The target is acylphosphatase from Gemmatimonadota.

Target sequence: MGAADVSTFHVRISGRVQGVGFRWFVREEARRLGLSGWVTNLPDGEVEVKAGGEGSSLERLRRALEVGPTGAEVHLVADVADDAKDSLPYPFAIRR

Starting minibinder sequence: QPPFDREEEARLLLDEMRDILREMRRRARELRRGSPEARRRYFDAALYNYNKFYPLYVRLRSQ

Predicted starting complex, target first:
């Protein structure tokens, strides 16, 4: 059991989201918000994000993902059914 | 906290720039039949993103 104030989310982002600087955008925002976690490009063209930290900061990150950087077209931010026990890097990282 | 890794940061910037160029080539074929305005909007955004990363990369390489 982790600390009572630490939450996580795990999402896959579909749309025109690769080749638009999405990973860098996510890392910058997550680091500004003090979040742990990672972002990566998936072979099917989606972007995957797992993040952990303070609930209000996670909510702000989710809102940023729904917008994306200039040039992105986000169609869906979908929660992942997830029982993986990843360690979440800090500071937030791009996972190659 | 791992220390700042200049080489890894440069590789990440290169990855972002390469992805943008790859997507530009792919979209050039798709947008050939689209409106001039749609083409302009897309390529302006792609260049905006590329130009955000390029000076960061150059700066890291000059250090």
């Amino acid at each position: 059991m982790g600390a009572a104030d630490v939450s996580t989310f795990h999402v896959r982002i579909s749309g025109r989201v690769q080749g638009v600087g999405f990973r860098w955008f996510v890392r910058e925002e997550a680091r500004r918000l003090g979040l742990s976690g990672w972002v990566t490009n998936l072979p099917d063209g989606e972007v995957e994000v797992k993040a952990g930290g303070e609930g209000s900061s996670l909510e702000r990150l989710r809102r940023a993902l729904e917008v994306g950087p200039t040039g992105a077209e986000v169609h869906l931010v979908a929660d992942v059914a997830d029982d993986a026990k990843d360690s979440l890097p800090y500071p937030f990282a791009i996972r190659r | 906290q791992p220390p700042f890794d200049r080489e890894e940061e440069a590789r990440l910037l290169l990855d972002e720039m390469r992805d943008i160029l790859r997507e530009m080539r792919r979209r050039a074929r798709e947008l050939r039949r689209g409106s001039p305005e749609a083409r302009r909007r897309y390529f302006d955004a792609a260049l905006y993103n590329y130009n955000k990363f390029y000076p960061l990369y150059v700066r890291l390489r000059s250090q």

All structures and changes in binding described here are computed predictions, not laboratory measurements.

## Variant 1

Q1M/G34S/Y54R leaves predicted binding essentially unchanged. Binder Gln1, in the N-terminal loop, rests against target Tyr90 and hydrogen-bonds to its backbone, whereas Met1 lies against target Pro91 instead. Binder positions 34 and 54 make no lasting contact before or after. The terminal hydrogen bond appears dispensable, and the starting design remains the baseline.

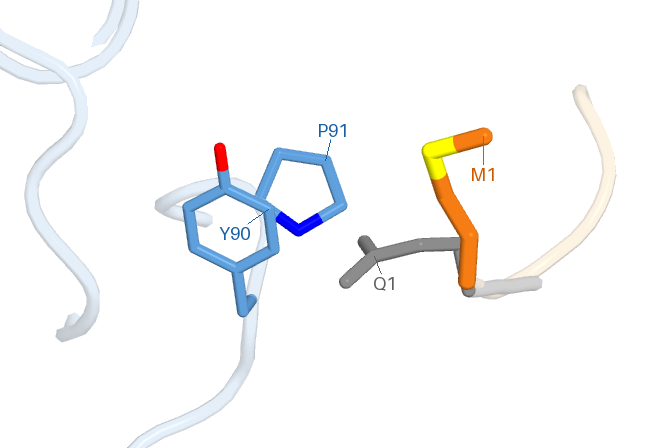
Q1M near target Tyr90 and Pro91, with the old side chain in gray, the new one in orange and target residues in blue. Each close-up shows one of several predicted models, with close polar atoms joined by dashes; the text follows the consensus of the predictions, so the two can differ.

## Variant 2

With Q1M/L56W, predicted binding is greatly reduced. Binder Leu56, on helix 2, grazes target Trp24, but neither Trp56 nor Met1 settles against the target, and binder Tyr48 loses its contact with target Thr70. Since Q1M is tolerated in variant 1, the bulky tryptophan is the likelier cause, perhaps by shifting how helix 2 sits.

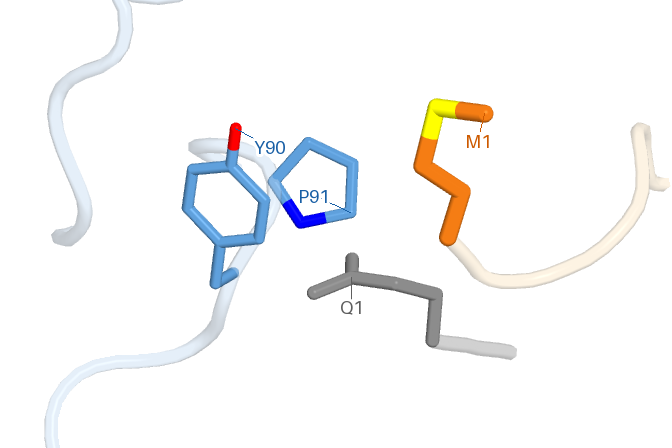
Q1M with target Tyr90 and Pro91.

## Variant 3

R11F/D19L makes no appreciable difference to predicted binding. On binder helix 1, Leu19 gives up the aspartate's salt bridge to target Arg23 and hydrogen bond to target Asn41. Meanwhile binder Phe11 leans on target Arg96, binder Asp15 pairs with target Arg23, and binder Glu16 bonds to the backbone of target Gly21. These gains may offset the losses. Neither mutation is kept.

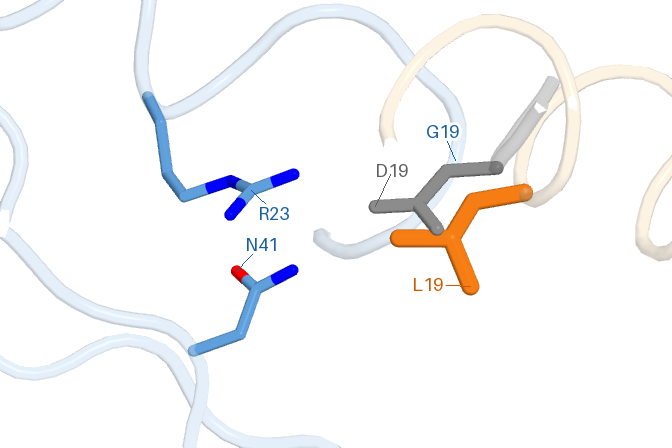
D19L beside target Gly19, Arg23 and Asn41.

## Variant 4

Predicted binding is improved by L12D/P55G. Binder Leu12 lies against target Ile94 and Arg96. Asp12 keeps the Ile94 contact, reaches target Trp24 and forms a salt bridge with target Arg27. Further along helix 1, Glu16 now meets target Gly21, and Asp19 bonds to the backbone of target Gly19.

A carboxylate plausibly suits this arginine-rich patch better than leucine does. Binder position 55 stays off the target, though removing a helical proline could help indirectly. Both mutations enter the baseline.

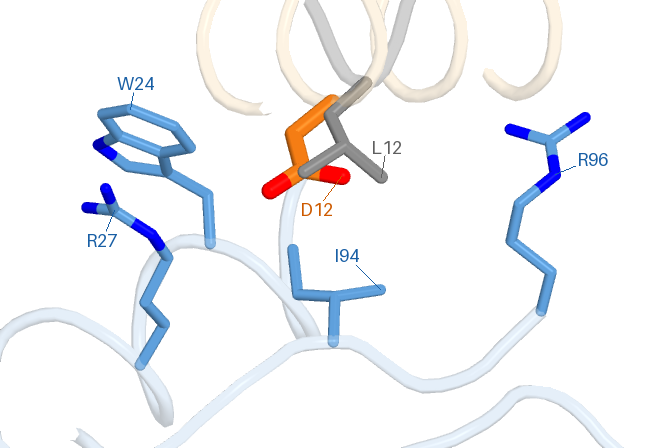
L12D among target Trp24, Arg27, Ile94 and Arg96.

## Variant 5

E9V/L14E/G34A leaves predicted binding about the same, and the baseline stands. Binder Val9 still contacts target Trp24 but cannot make the glutamate's salt bridge to target Arg27. That bridge may be expendable because binder Asp12 pairs with the same arginine. Binder positions 14 and 34 remain outside the interface.

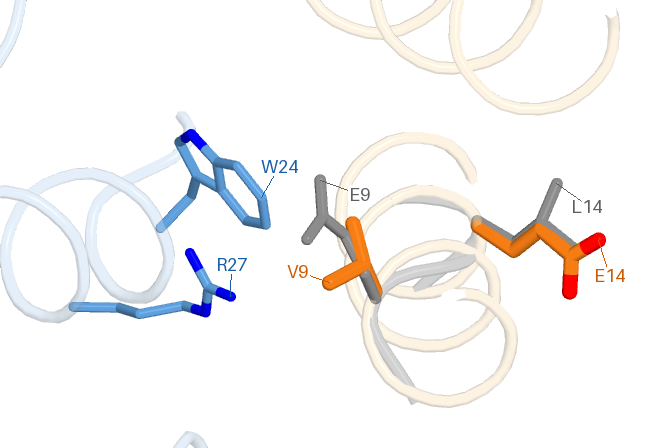
E9V/L14E with target Trp24 and Arg27.

## Variant 6

E8S/R11D/L56F reduces predicted binding. Binder Arg11 lies against target Arg96 despite their shared charge, while the shorter Asp11 hardly reaches it. Binder position 8 stays marginal, and Phe56 contacts target Trp24 as Leu56 does in this baseline. Lost packing at 11 may outweigh the more favorable charge, or an aromatic ring may fit poorly at 56.

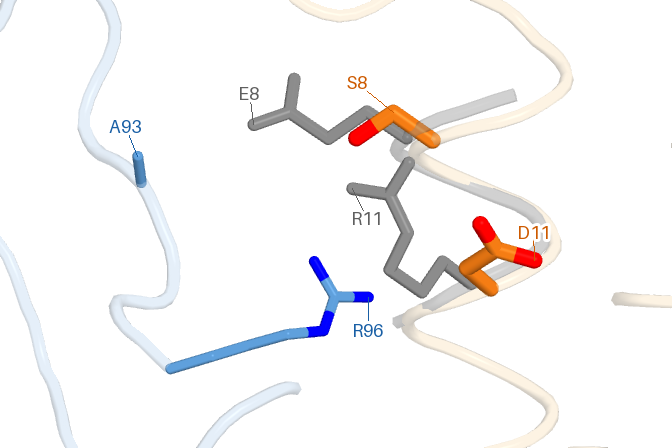
R11D/E8S near target Ala93 and Arg96.

## Variant 7

Predicted binding is sharply reduced with E30Q/F53W. Binder position 30 is off the interface, and Trp53 covers target Gly21 and Trp24 just as Phe53 does. However, binder Asp19 loses its bond to the target Gly19 backbone, and binder Arg27 no longer rests on target Arg16. The larger ring may wedge the binder away from this close-fitting surface, although the mutations are not tested separately.

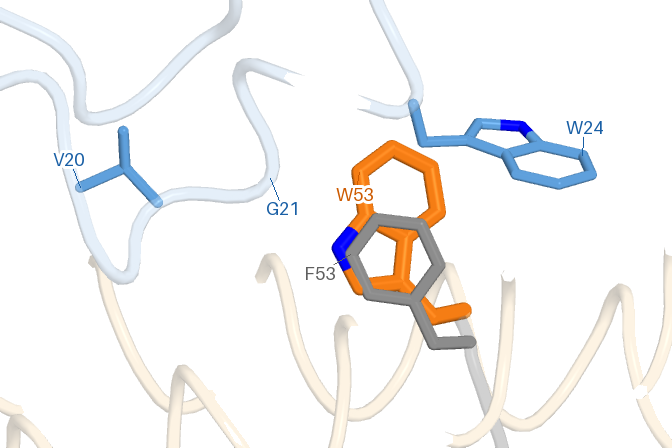
F53W with target Val20, Gly21 and Trp24.

## Variant 8

For E16Q/R27I/N49L, predicted binding is greatly reduced. The binder cannot be placed reliably, so only the old contacts offer clues. Binder Glu16 forms a salt bridge with target Arg23 and hydrogen-bonds to the backbone of target Arg23 and Trp24. These lie at the start of a helix, where exposed amides generally welcome a negative charge, which glutamine lacks.

Leucine likewise cannot reproduce the bonds from binder Asn49 to the backbone of target Val20 and Thr70. Either loss could matter, as could replacing binder Arg27 beside target Arg16.

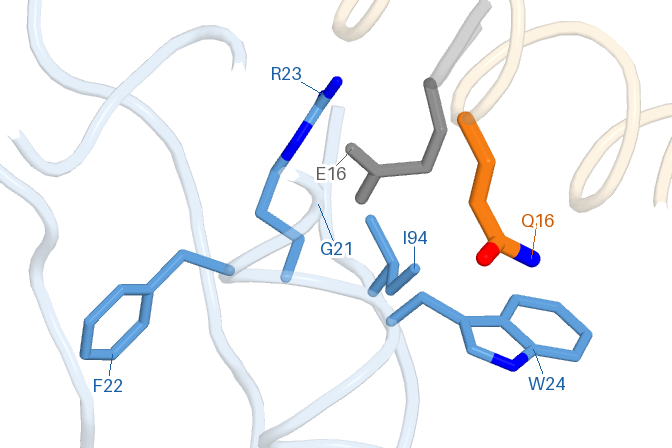
E16Q, with the variant superimposed on the baseline pose, near target Gly21, Phe22, Arg23, Trp24 and Ile94.

## Variant 9

E8D/D15L/E16L gives reduced predicted binding. Binder Leu15 still touches target Arg96, and Leu16 still touches target Arg23 and Trp24, but their salt bridges and hydrogen bonds are gone. Binder Asp19 also loses its bonds to target Gly19 and Asn41, and Asp8 makes no lasting contact. Nonpolar packing seems a poor substitute for the acidic face of helix 1.

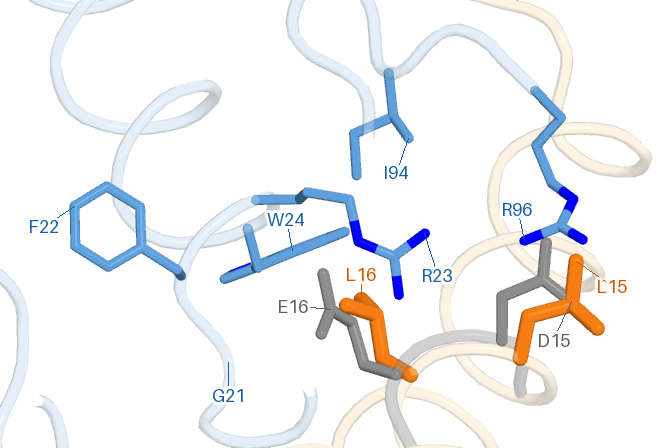
E16L/D15L with target residues including Arg23, Trp24 and Arg96.

## Variant 10

A large reduction in predicted binding follows F4E/A45T. Binder position 4 has no stable target contact in either form, and Thr45 loses the alanine's faint contact with target Thr70 and Gly71. The backbone bonding of binder Glu16 shifts from target Trp24 toward Gly21 and Phe22. This suggests an altered pose, but the contacts do not explain the size of the drop.

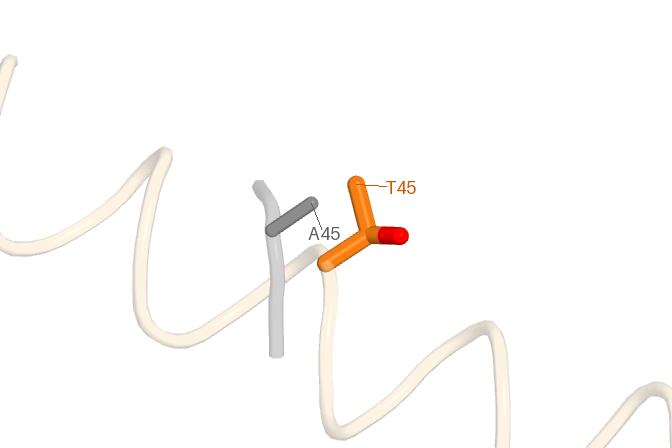
A45T, with the baseline binder superimposed on the new pose and no target residue near enough to draw.

## Variant 11

Q1S/E16H/R27M strongly reduces predicted binding. Binder His16 retains the packing on target Gly21, Arg23 and Trp24, yet loses both the salt bridge and the backbone bond to Arg23. Binder Met27 only brushes target Arg16, and Ser1 is free of the target. The missing charge at 16 is a likely contributor, consistent with variants 8 and 9, though R27M may share responsibility.

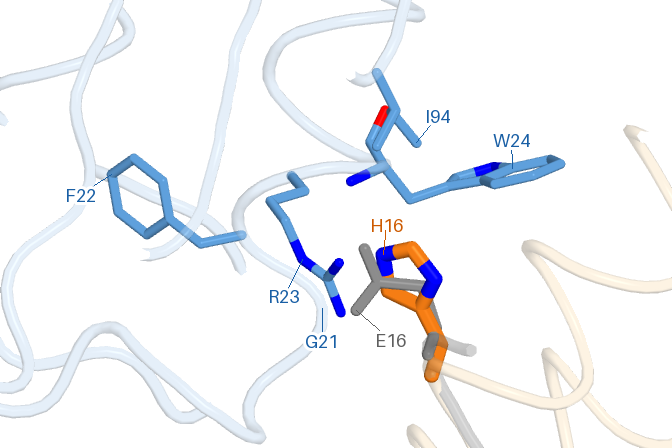
E16H beside target Gly21, Phe22, Arg23, Trp24 and Ile94.

## Variant 12

Predicted binding holds steady with P2F/L13M, so neither is carried forward. Binder Met13 takes over the leucine's contact with target Trp24, suggesting that another flexible hydrophobic side chain serves equally well. Binder Phe2 does not engage the target. Binder Arg27 loses its packing against target Arg16 at no evident cost.

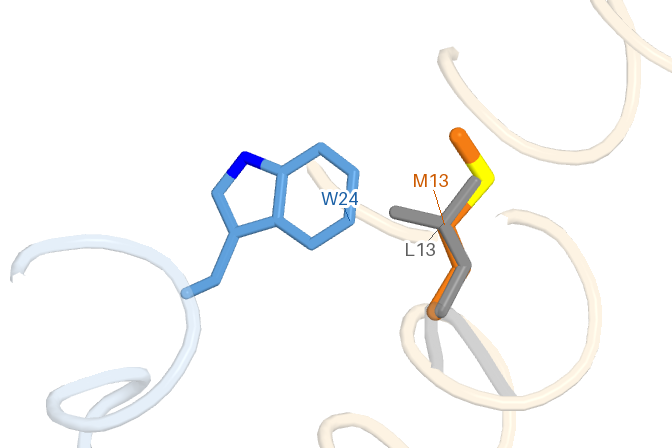
L13M next to target Trp24.

## Variant 13

With D19G/Y48V, predicted binding is much reduced. Glycine at binder position 19 removes the salt bridge to target Arg23 and the hydrogen bonds to target Gly19 and Asn41, while binder Val48 falls short of target Thr70. Leucine at 19 is tolerated in variant 3, so lost polar contacts may not be the whole explanation. Glycine could also loosen helix 1, and the missing ring at 48 may add to the cost.

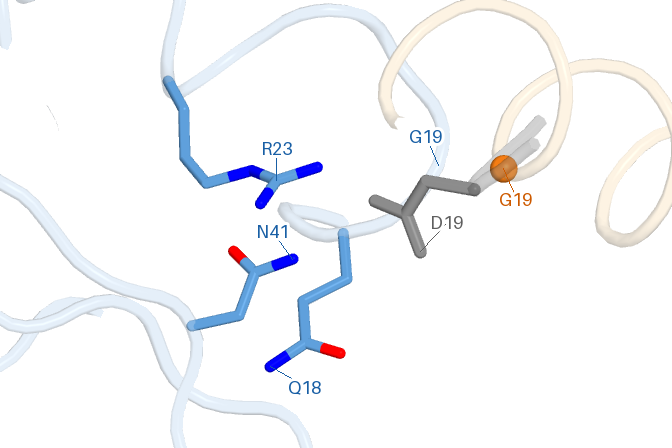
D19G with target Gln18, Gly19, Arg23 and Asn41.

## Variant 14

L13E/R27M greatly reduces predicted binding, and no dependable bound arrangement emerges. In the baseline, binder Leu13 sits against the ring of target Trp24, where burying a carboxylate would probably be costly. R27M, opposite target Arg16, also appears in variant 11 and cannot be excluded as a cause.

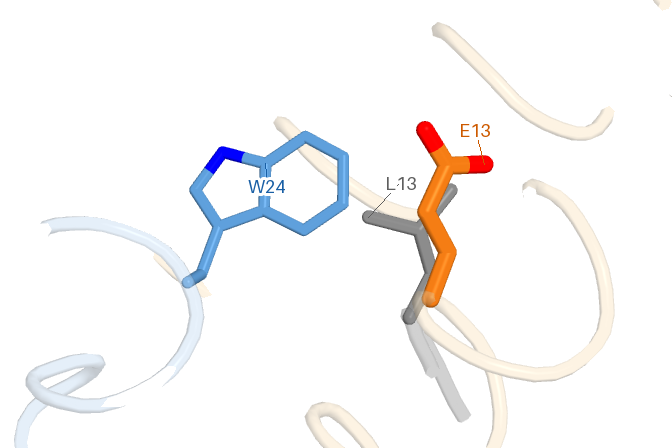
L13E with target Trp24.

## Variant 15

Q1L/E30Y/A45N leaves predicted binding effectively unchanged. Binder Asn45 makes a firmer contact with target Gly71 than alanine does, while Leu1 and Tyr30 stay clear of the target and binder Arg27 slips off target Arg16. Position 45 appears to have room for a larger side chain. The baseline is retained.

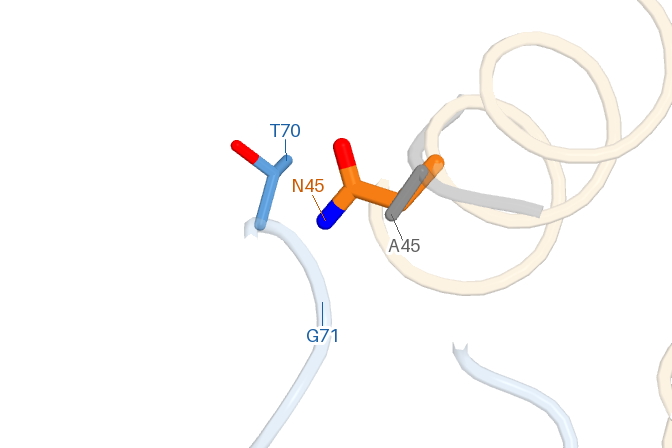
A45N beside target Thr70 and Gly71.

## Variant 16

Predicted binding is greatly reduced by P2I/I20H. Binder Ile20 rests on target Gly19, and His20 extends to target Val20 as well. On helix 2, Tyr48 loses target Thr70 and Asn49 loses its bond to the target Val20 backbone. With binder position 2 away from the interface, a reasonable inference is that the polar ring fits this target loop poorly and displaces its neighbors.

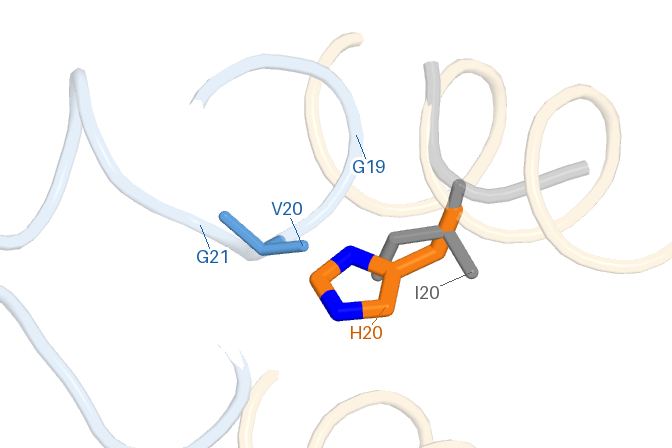
I20H near target Gly19, Val20 and Gly21.

## Variant 17

P2S/A45I/Y48F improves predicted binding. Binder Ile45 sits against target Thr70, which alanine only grazes, while Phe48 gives up the tyrosine's contact with that residue. Binder Asn49 loses its bond to target Val20 but keeps the one to Thr70, and binder Ser2 stays off the target. Isoleucine may give the threonine a snugger nonpolar partner, though its effect is not isolated. All three mutations join the baseline.

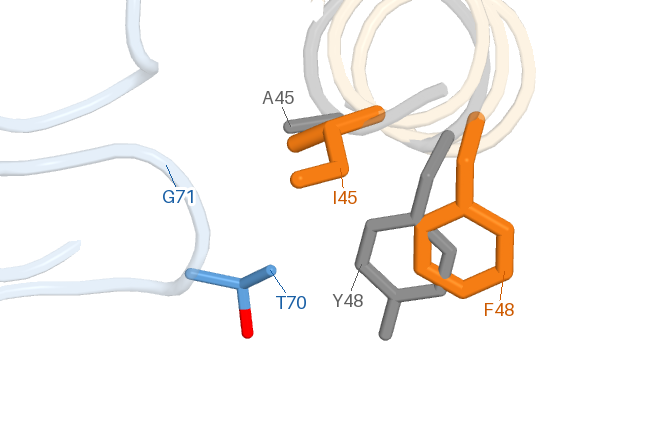
A45I/Y48F with target Thr70 and Gly71.

## Final design

The best design is variant 17, which carries P2S/L12D/A45I/Y48F/P55G. Its predicted binding is greatly improved over the start, and its interface is modelled with confidence.

Final sequence: QSPFDREEEARDLLDEMRDILREMRRRARELRRGSPEARRRYFDIALFNYNKFYGLYVRLRSQ

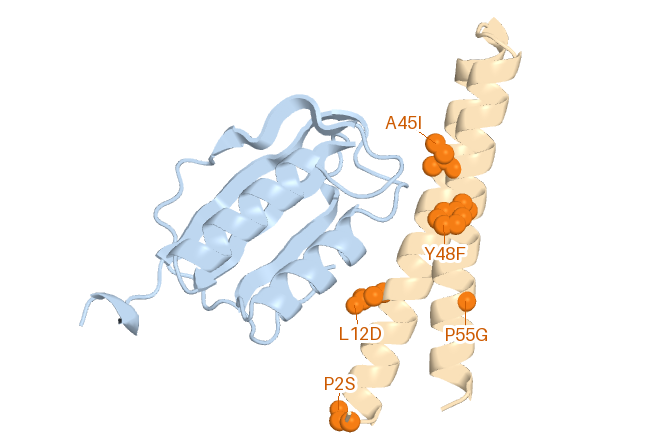
The whole final complex, with the target in pale blue, the binder in pale orange and side chains that differ from the start as orange spheres.

## What this target wants from a binder

The predictions favor an acidic face on helix 1 that meets the target's arginines. Binder Glu16 appears central, pairing with target Arg23 and bonding to the backbone of Arg23 and Trp24. Around it, binder Asp12 pairs with target Arg27 and Arg96, Asp15 with target Arg96, and Asp19 with target Arg23.

They also favor moderately sized hydrophobic side chains on the binder: leucine or methionine at 13 and phenylalanine at 53 against target Trp24, isoleucine at 20 against target Gly19, and isoleucine at 45 against target Thr70. Binder Asn49 supplies an amide for the Thr70 backbone. Binder positions 1, 2, 9 and 34 seem more permissive.

The predictions argue against replacing binder Glu16, putting charge at 13, glycine at 19 or histidine at 20, and using bulkier rings at 53 or aromatics at 56. Variants that replace binder Phe4 or Arg27, or shrink position 48 to valine, also fare poorly, for less clear reasons. Every variant combines mutations, so each single-position preference remains an inference.